The target is a Nitrososphaera output domain-containing protein, or possibly one domain of it: MVDAETLAEAILDSLKEIFGPPVFHSLMELIAEDYLGEMDARTAIIERPDLFERAFVGLLGEAGKKILADICEGLCAEFLLDENAADLKTGDLAECMAIIIPKS

The starting design is a 78-residue minibinder: KKYLISYVYFIANVFAPDDEELQEKVEEIIEEVLESEEISEEELKEKVFELLMEIFGDSLSEEQKESLKKLLEKAMNQ

The predicted pose of the binder on its target:
Amino acid sequence: MVDAETLAEAILDSLKEIFGPPVFHSLMELIAEDYLGEMDARTAIIERPDLFERAFVGLLGEAGKKILADICEGLCAEFLLDENAADLKTGDLAECMAIIIPKS
Amino acid sequence: KKYLISYVYFIANVFAPDDEELQEKVEEIIEEVLESEEISEEELKEKVFELLMEIFGDSLSEEQKESLKKLLEKAMNQ
Repeated sequence: MVDAETLAEAILDSLKEIFGPPVFHSLMELIAEDYLGEMDARTAIIERPDLFERAFVGLLGEAGKKILADICEGLCAEFLLDENAADLKTGDLAECMAIIIPKS
Repeated sequence: KKYLISYVYFIANVFAPDDEELQEKVEEIIEEVLESEEISEEELKEKVFELLMEIFGDSLSEEQKESLKKLLEKAMNQ
């Protein structure tokens, strides 16, 4: 029901709201150009969320890790629709997406 | 000028989301940006970045500072 493309759009929308559209756009371009080797940010979240998270956290440090963890928590609450969402490990973007996709 | 304001809020929200003292310093930077009328946008950009690094720089690596400056310049060149 929920696929990686839907999750990627939700993640990007959350980041856009957190950073504001102008900074968000520049940040995603910087990540893609300097860290993702020609893969754009959306494609990286879909196909290589581990690589995207590495780049994002490399740029923003612990603050970046906290931002992604908060986004993952919100995604679990939104898409898993059960109380056991709180039992999930929420510090790894790829793990979060792998859990949400098959259980939706 | 709007991008520069957005950038300042980005830094504050990322690195000090709940720190009221730092948020007050951020508002001073915003006010200075809004009052700035006779310096070039490049000079304003450099001044704002220096002010932000004075506030937040102790918690940032040199690599992070370089990337954040690149981010600022990337959007200003659009």

The site is largely helical. Its nonpolar residues include Phe19, Pro22, Val23, Leu27, Leu30, Leu59, Ala63 and Ile67, alongside Ser26 and the acidic Glu29, Glu33 and Asp34. From the binder's first helix, Tyr3 meets target Pro22, Phe10 meets Phe19 and Val23, Val14 meets Phe19 and Ile67, and Phe15 meets Ala63. From its fourth helix, Ser67 rests on target Leu59 and Leu71 on Ser26, Leu27 and Leu30, while Lys70 and Lys74 form salt bridges with the acidic residues.

All structures and binding outcomes here are computational predictions, and none has been measured. Each variant is compared with the working design, the best one up to that point. Edits always refer to the binder.

## Variant 1: S6H/E20P/A75M

S6H/E20P/A75M gives a predicted gain. Binder Ala75 only grazes target Ser26, whereas the longer Met75 lies against Pro22 and Val23. Binder His6 settles onto Pro22, which Ser6 scarcely reached, and position 20 has no lasting target contact either way. Fuller coverage of this nonpolar patch is a plausible cause, although no edit can be credited alone. All three enter the working design.

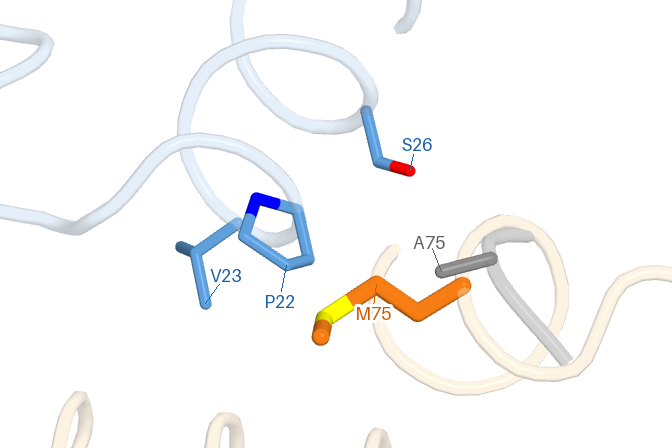
A75M beside target Pro22, Val23 and Ser26, with the old side chain gray, the new one orange and target residues blue. The close-ups each come from a single predicted structure, whose polar contacts are dashed; the description keeps to bonds found in a majority of the models.

## Variant 2: S67F/L71W/K74N

With S67F/L71W/K74N, the modelled interface deteriorates sharply, and no reliable pose emerges. In the working design, binder Ser67 hydrogen-bonds to target Tyr35 and touches Leu59, Leu71 sits against Ser26 and Leu27, and Lys74 pairs with Glu29 and Glu33. The large rings may crowd the interface, and asparagine cannot form salt bridges. The variant is set aside.

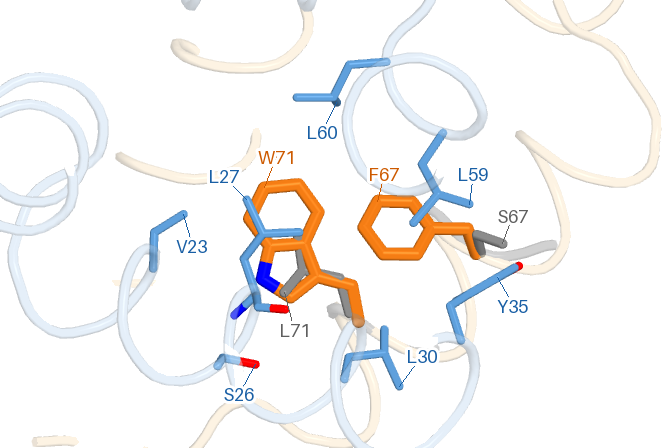
L71W and S67F with target Val23, Ser26, Leu27, Leu30, Tyr35, Leu59 and Leu60.

## Variant 3: V14I

V14I leaves the predicted outcome essentially unchanged. Binder residue 14 leans on target Phe19 as either valine or isoleucine. Both are nonpolar and beta-branched, and the extra carbon appears to add nothing useful. Val14 stays.

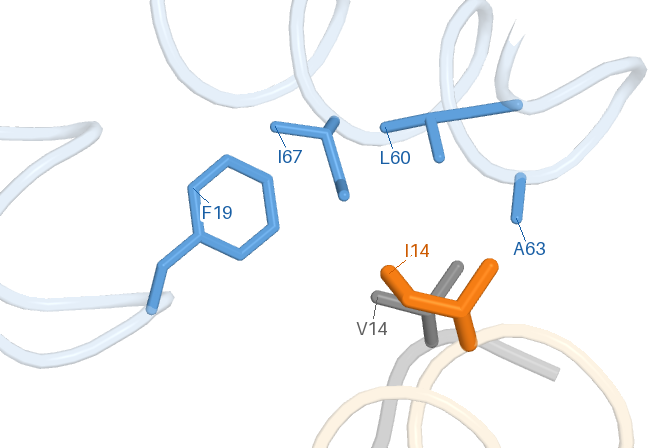
V14I with target Phe19, Leu60, Ala63 and Ile67.

## Variant 4: L71Y

L71Y is strongly disfavored by the calculation. Binder Leu71 fits against target Ser26 and Leu27, but with tyrosine the binder has no dependable placement. A longer, rigid ring with a polar tip probably cannot use the space that leucine fills. This single edit shows that position 71 is sensitive in its own right, and leucine is retained.

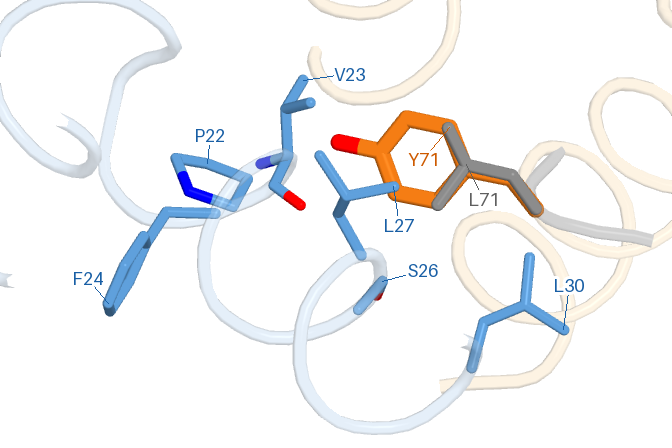
L71Y, laid onto the earlier design's pose, with target Pro22, Val23, Phe24, Ser26, Leu27 and Leu30.

## Variant 5: V8L/S67G

V8L/S67G is superior by the score. Binder residue 8 makes no persistent target contact as valine or leucine. Gly67 gives up the serine's hydrogen bond to target Tyr35 and only brushes Leu30 and Leu59, so that bond is evidently dispensable here. Removing the side chain might let the helices settle together, but the contacts do not explain the gain. Both edits are carried forward.

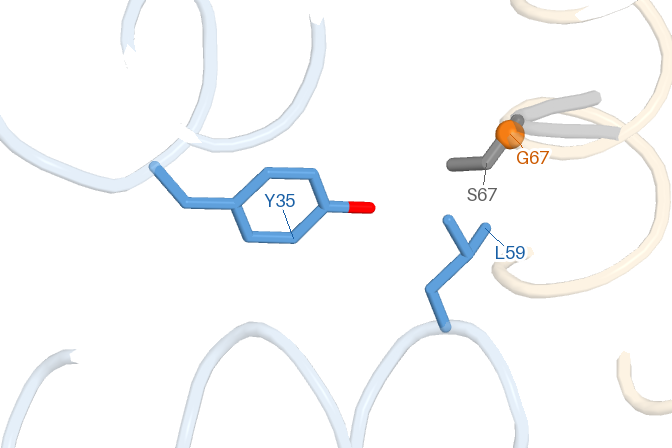
S67G with target Tyr35 and Leu59.

## Variant 6: Q64V/K70Y/L71N

A large predicted loss follows Q64V/K70Y/L71N, and the binder's position becomes uncertain. Valine cannot reproduce the side-chain hydrogen bond from binder Gln64 to the backbone of target Leu59. Tyrosine lacks the charge with which Lys70 pairs with target Asp34, and asparagine puts a polar amide where Leu71 met target Leu27. Any of these could be responsible, and none is kept.

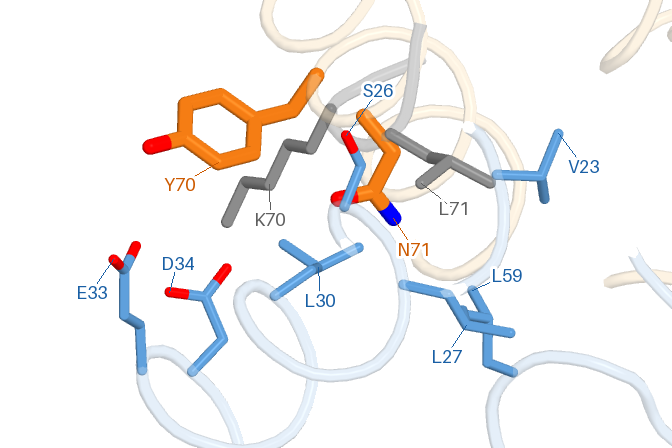
L71N and K70Y, laid onto the earlier design's pose, with target Val23, Ser26, Leu27, Leu30, Glu33, Asp34 and Leu59.

## Variant 7: I39M

The calculation is about neutral toward I39M. Position 39 lies in a binder loop and has no stable contact with the target before or after. Exchanging one nonpolar side chain for another there appears to matter little, and the working design keeps Ile39.

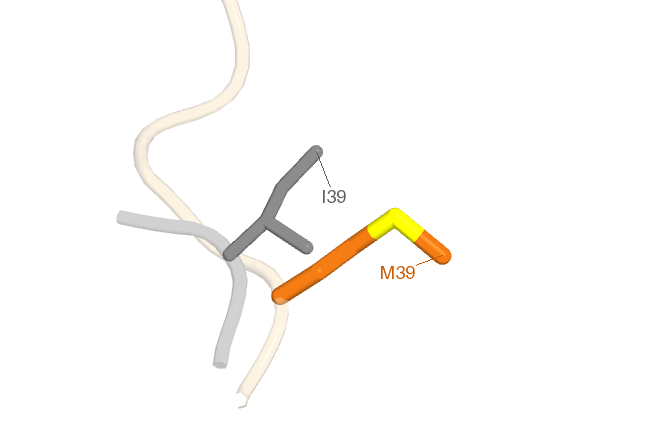
I39M, with no target residue close enough to be drawn.

## Variant 8: Y3H/V14L/L71V

Y3H/V14L/L71V is inferior by the score. Binder His3 loses the contact that Tyr3 made with target Pro22, and Leu14 meets Ala63 where Val14 met Phe19. The shorter Val71 keeps target Leu27 but no longer reaches Ser26. The unedited binder residues Phe10 and Phe15 also lose target Leu60, which suggests that the first helix sits differently. The edits are discarded.

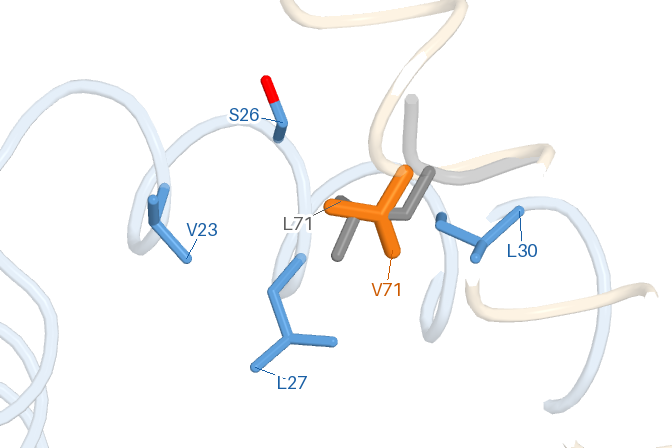
L71V with target Val23, Ser26, Leu27 and Leu30.

## Variant 9: F15L/E63I/L71I

F15L/E63I/L71I produces a steep predicted loss. Binder Leu15 only skims target Leu60 and Ala63, whereas the phenylalanine ring rested on Leu60, and binder Phe10 loses Leu60 as well. Ile63 makes fuller contact with target Tyr35 than Glu63 did, and Ile71 trades Ser26 for Leu30 while keeping Leu27. The new nonpolar contacts apparently do not compensate for what is lost. As in variant 8, poorer coverage of Leu60 accompanies a change at position 71, so their effects cannot be separated. The working design stands.

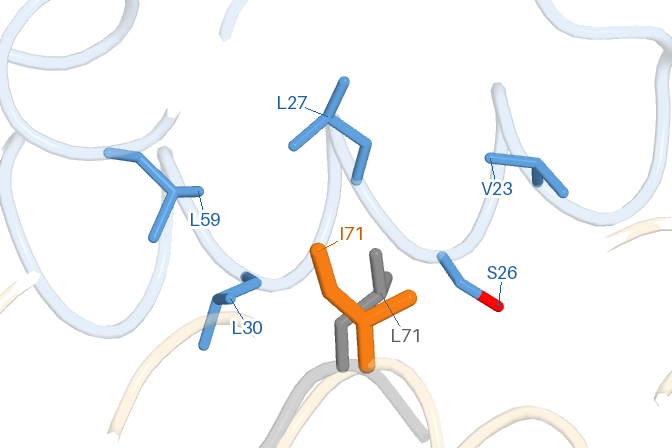
L71I with target Val23, Ser26, Leu27, Leu30 and Leu59.

## Variant 10: F10Y

The modelled interface deteriorates markedly with F10Y. Binder Phe10 lies among target Phe19, Val23 and Leu60. Tyrosine keeps Phe19 and Val23, adds Ile18 and hydrogen-bonds to the Phe19 backbone, but loses Leu60. Across the interface, binder Gln64 loses its hydrogen bond to the target's Leu59 backbone. Accommodating the hydroxyl seems to shift the ring and the binder with it, so a new hydrogen bond can cost more than it returns. Phe10 remains.

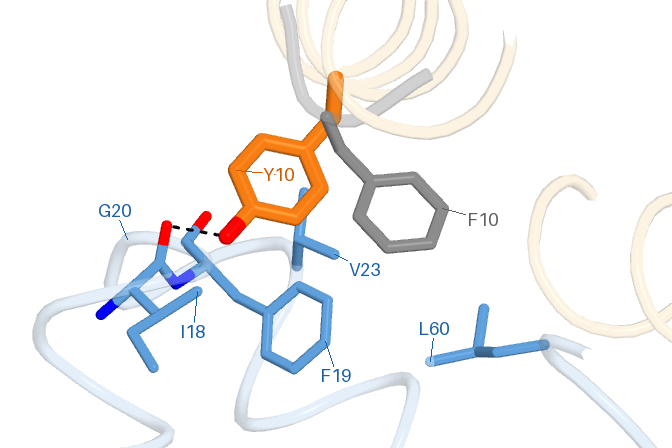
F10Y with target Ile18, Phe19, Gly20, Val23 and Leu60.

## Variant 11: F10K/L68Y/K70N

F10K/L68Y/K70N is far inferior by the score and yields no trustworthy pose. Lysine brings a charge to the nonpolar surface covered by binder Phe10, while Asn70 cannot maintain the salt bridge to target Asp34. Tyr68 adds bulk where leucine only just reached target Leu59. Each is a plausible liability, and the set is dropped.

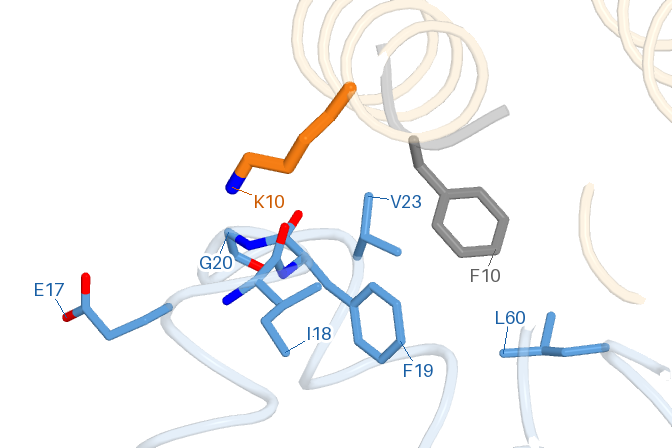
F10K, laid onto the earlier design's pose, with target Glu17, Ile18, Phe19, Gly20, Val23 and Leu60.

## Variant 12: L72G

L72G is favored by the calculation. Binder residue 72, in the fourth helix, has no lasting target contact in either form, and the only contact change is that binder Tyr3 leaves target Pro22. The contacts therefore do not account for the gain. Glycine usually destabilizes helices, so this result is best treated as specific to this design. Gly72 joins the working design.

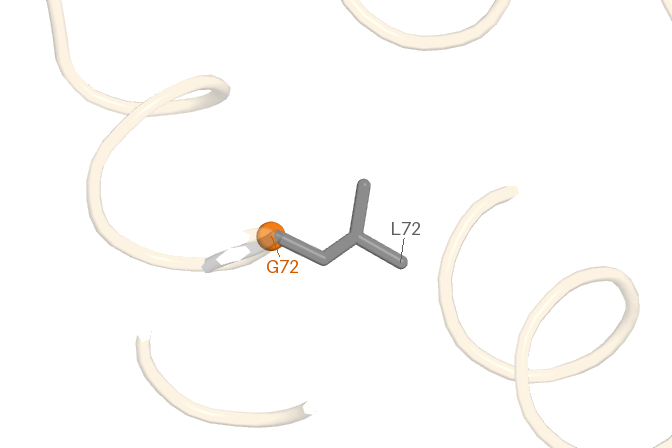
L72G, with no target residue near enough to be shown.

## Variant 13: F10M/E54K

For F10M/E54K, the predicted loss is large. Binder Met10 still touches target Phe19 and Val23 but not Leu60, and binder Gln64 again loses its bond to the target's Leu59 backbone. Position 54, in the third helix, makes no regular target contact with either charge. The resemblance to F10Y points toward position 10, where a flexible chain may fill the space less well than a flat ring, though E54K could contribute. Neither edit is adopted.

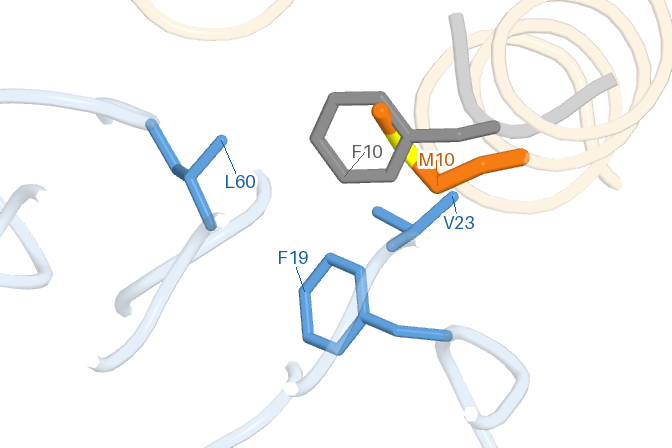
F10M with target Phe19, Val23 and Leu60.

## Variant 14: F10M/N13G/E38G

F10M/N13G/E38G is disfavored by the calculation. Binder Met10 once more keeps target Phe19 and Val23 without Leu60, and positions 13 and 38 have no steady partners on the target before or after. This time binder Gln64 moves its hydrogen bond from the backbone of target Leu59 to that of Leu60. That substitute bond may be why the loss is smaller than in variant 13, but the accompanying edits also differ. The working design is unchanged.

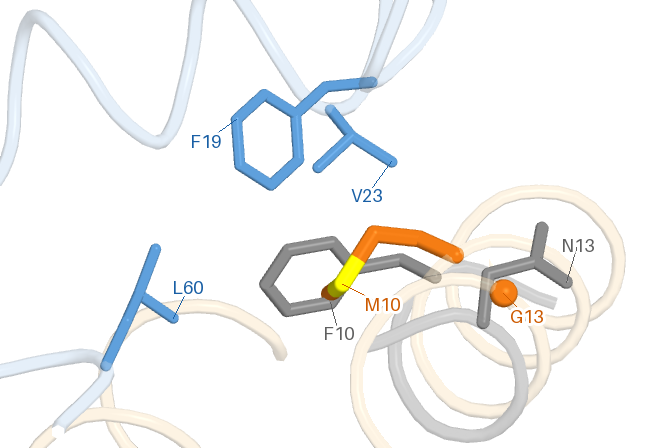
F10M and N13G with target Phe19, Val23 and Leu60.

## Variant 15: K2M/A12K/E38G

The modelled interface improves with K2M/A12K/E38G. Binder positions 2 and 12, in the first helix, and 38, in a loop, make no sustained target contact in either form. Any effect is presumably indirect, and the contacts offer no explanation. E38G has now appeared in both a loss and a gain, leaving its own contribution unknown. All three edits are carried forward.

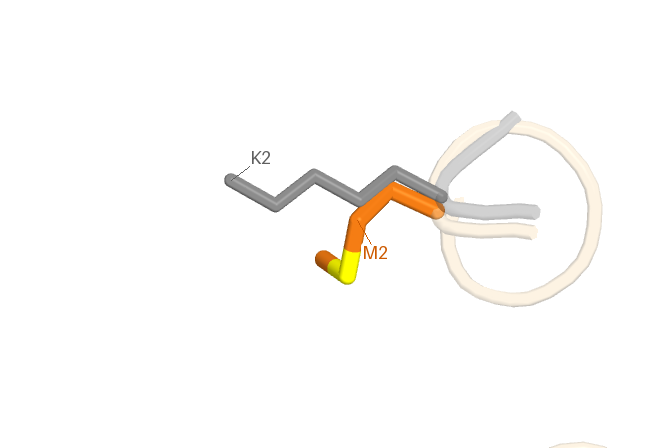
K2M, with no target residue within drawing range.

## Variant 16: F15K/Q64W/M75Y

F15K/Q64W/M75Y brings a severe predicted loss, with no convincing placement of the binder. Lys15 replaces the ring that covered target Leu60 with a charged chain. Trp64 puts a bulky ring where glutamine bonded to the target's Leu59 backbone, and Tyr75 is less able than methionine to mold itself to target Pro22 and Val23. These likely costs cannot be apportioned, and the variant is not kept.

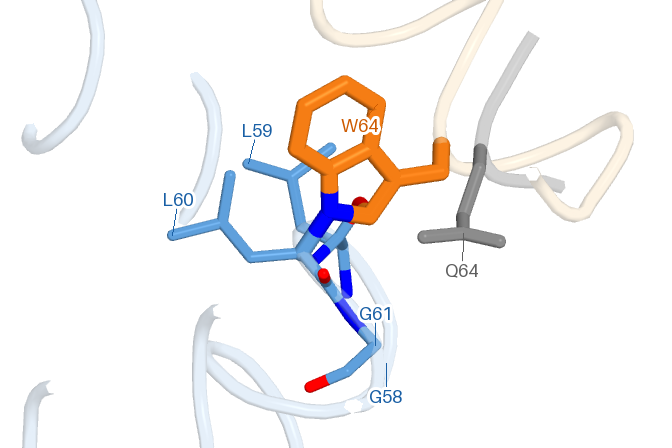
Q64W with target Gly58, Leu59, Leu60 and Gly61.

## Variant 17: Y7N/F10K/F15N

The calculation heavily disfavors Y7N/F10K/F15N and finds no reliable pose. Binder Tyr7 only grazed target Val23, but Phe10 and Phe15 together covered Phe19, Val23 and Leu60. Replacing these rings with polar or charged side chains probably leaves the first helix with too little nonpolar surface for this patch. The edits are left behind.

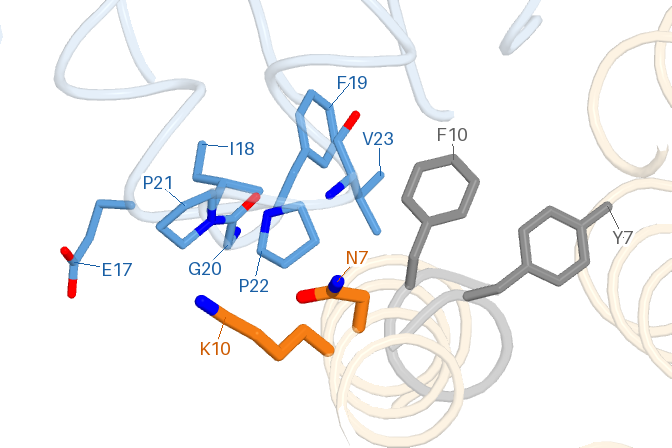
F10K and Y7N, laid onto the earlier design's pose, with target Glu17, Ile18, Phe19, Gly20, Pro21, Pro22 and Val23.

## The final design and the target's preferences

The best design overall is variant 15, which carries K2M/S6H/V8L/A12K/E20P/E38G/S67G/L72G/A75M. It is far superior to the start by the score, and its interface is predicted with confidence.

Its sequence is: KMYLIHYLYFIKNVFAPDDPELQEKVEEIIEEVLESEGISEEELKEKVFELLMEIFGDSLSEEQKEGLKKLGEKMMNQ

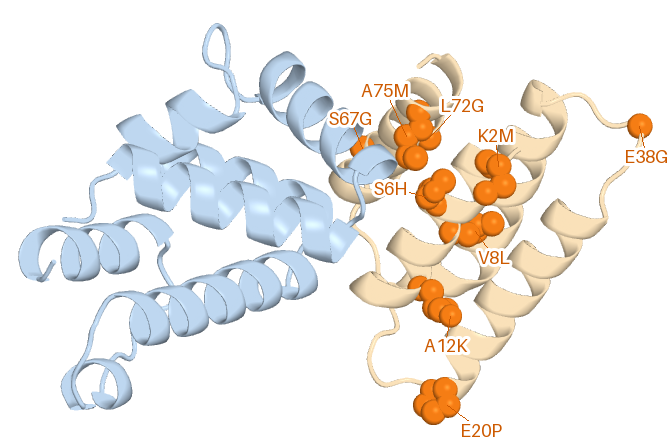
The final complex, with the target pale blue, the binder pale orange and side chains that differ from the start as orange spheres.

The predictions favor nonpolar side chains of the proper shape at the center of this site. The clearest cases are binder Phe10, against target Phe19, Val23 and Leu60, and binder Leu71, against target Ser26 and Leu27. Tyrosine alone at either position causes a large predicted loss, and every other replacement tried there belongs to a disfavored variant. Binder Phe15 also covers target Leu60, and every variant that loses contact with Leu60 scores lower. Position 14 accepts valine or isoleucine against target Phe19, while binder His6 and Met75, introduced together, cover the patch around Pro22.

At the margins, the favored design uses lysines at 70 and 74, whose chains lie on target Leu30 and whose charges meet Asp34 (Lys70) and Glu29 and Glu33 (Lys74). Binder Gln64 hydrogen-bonds to the target's Leu59 backbone, and Glu63 bonds to Tyr35 and rests on Gly58. Position 67 needs no side chain. These assignments are less certain, since none of these positions is edited alone.

The predictions argue against extra bulk at 71, polar or charged groups in place of the phenylalanines at 10 and 15, removal of the lysines facing the acidic residues, and new hydrogen bonds gained at the expense of packing on target Leu60.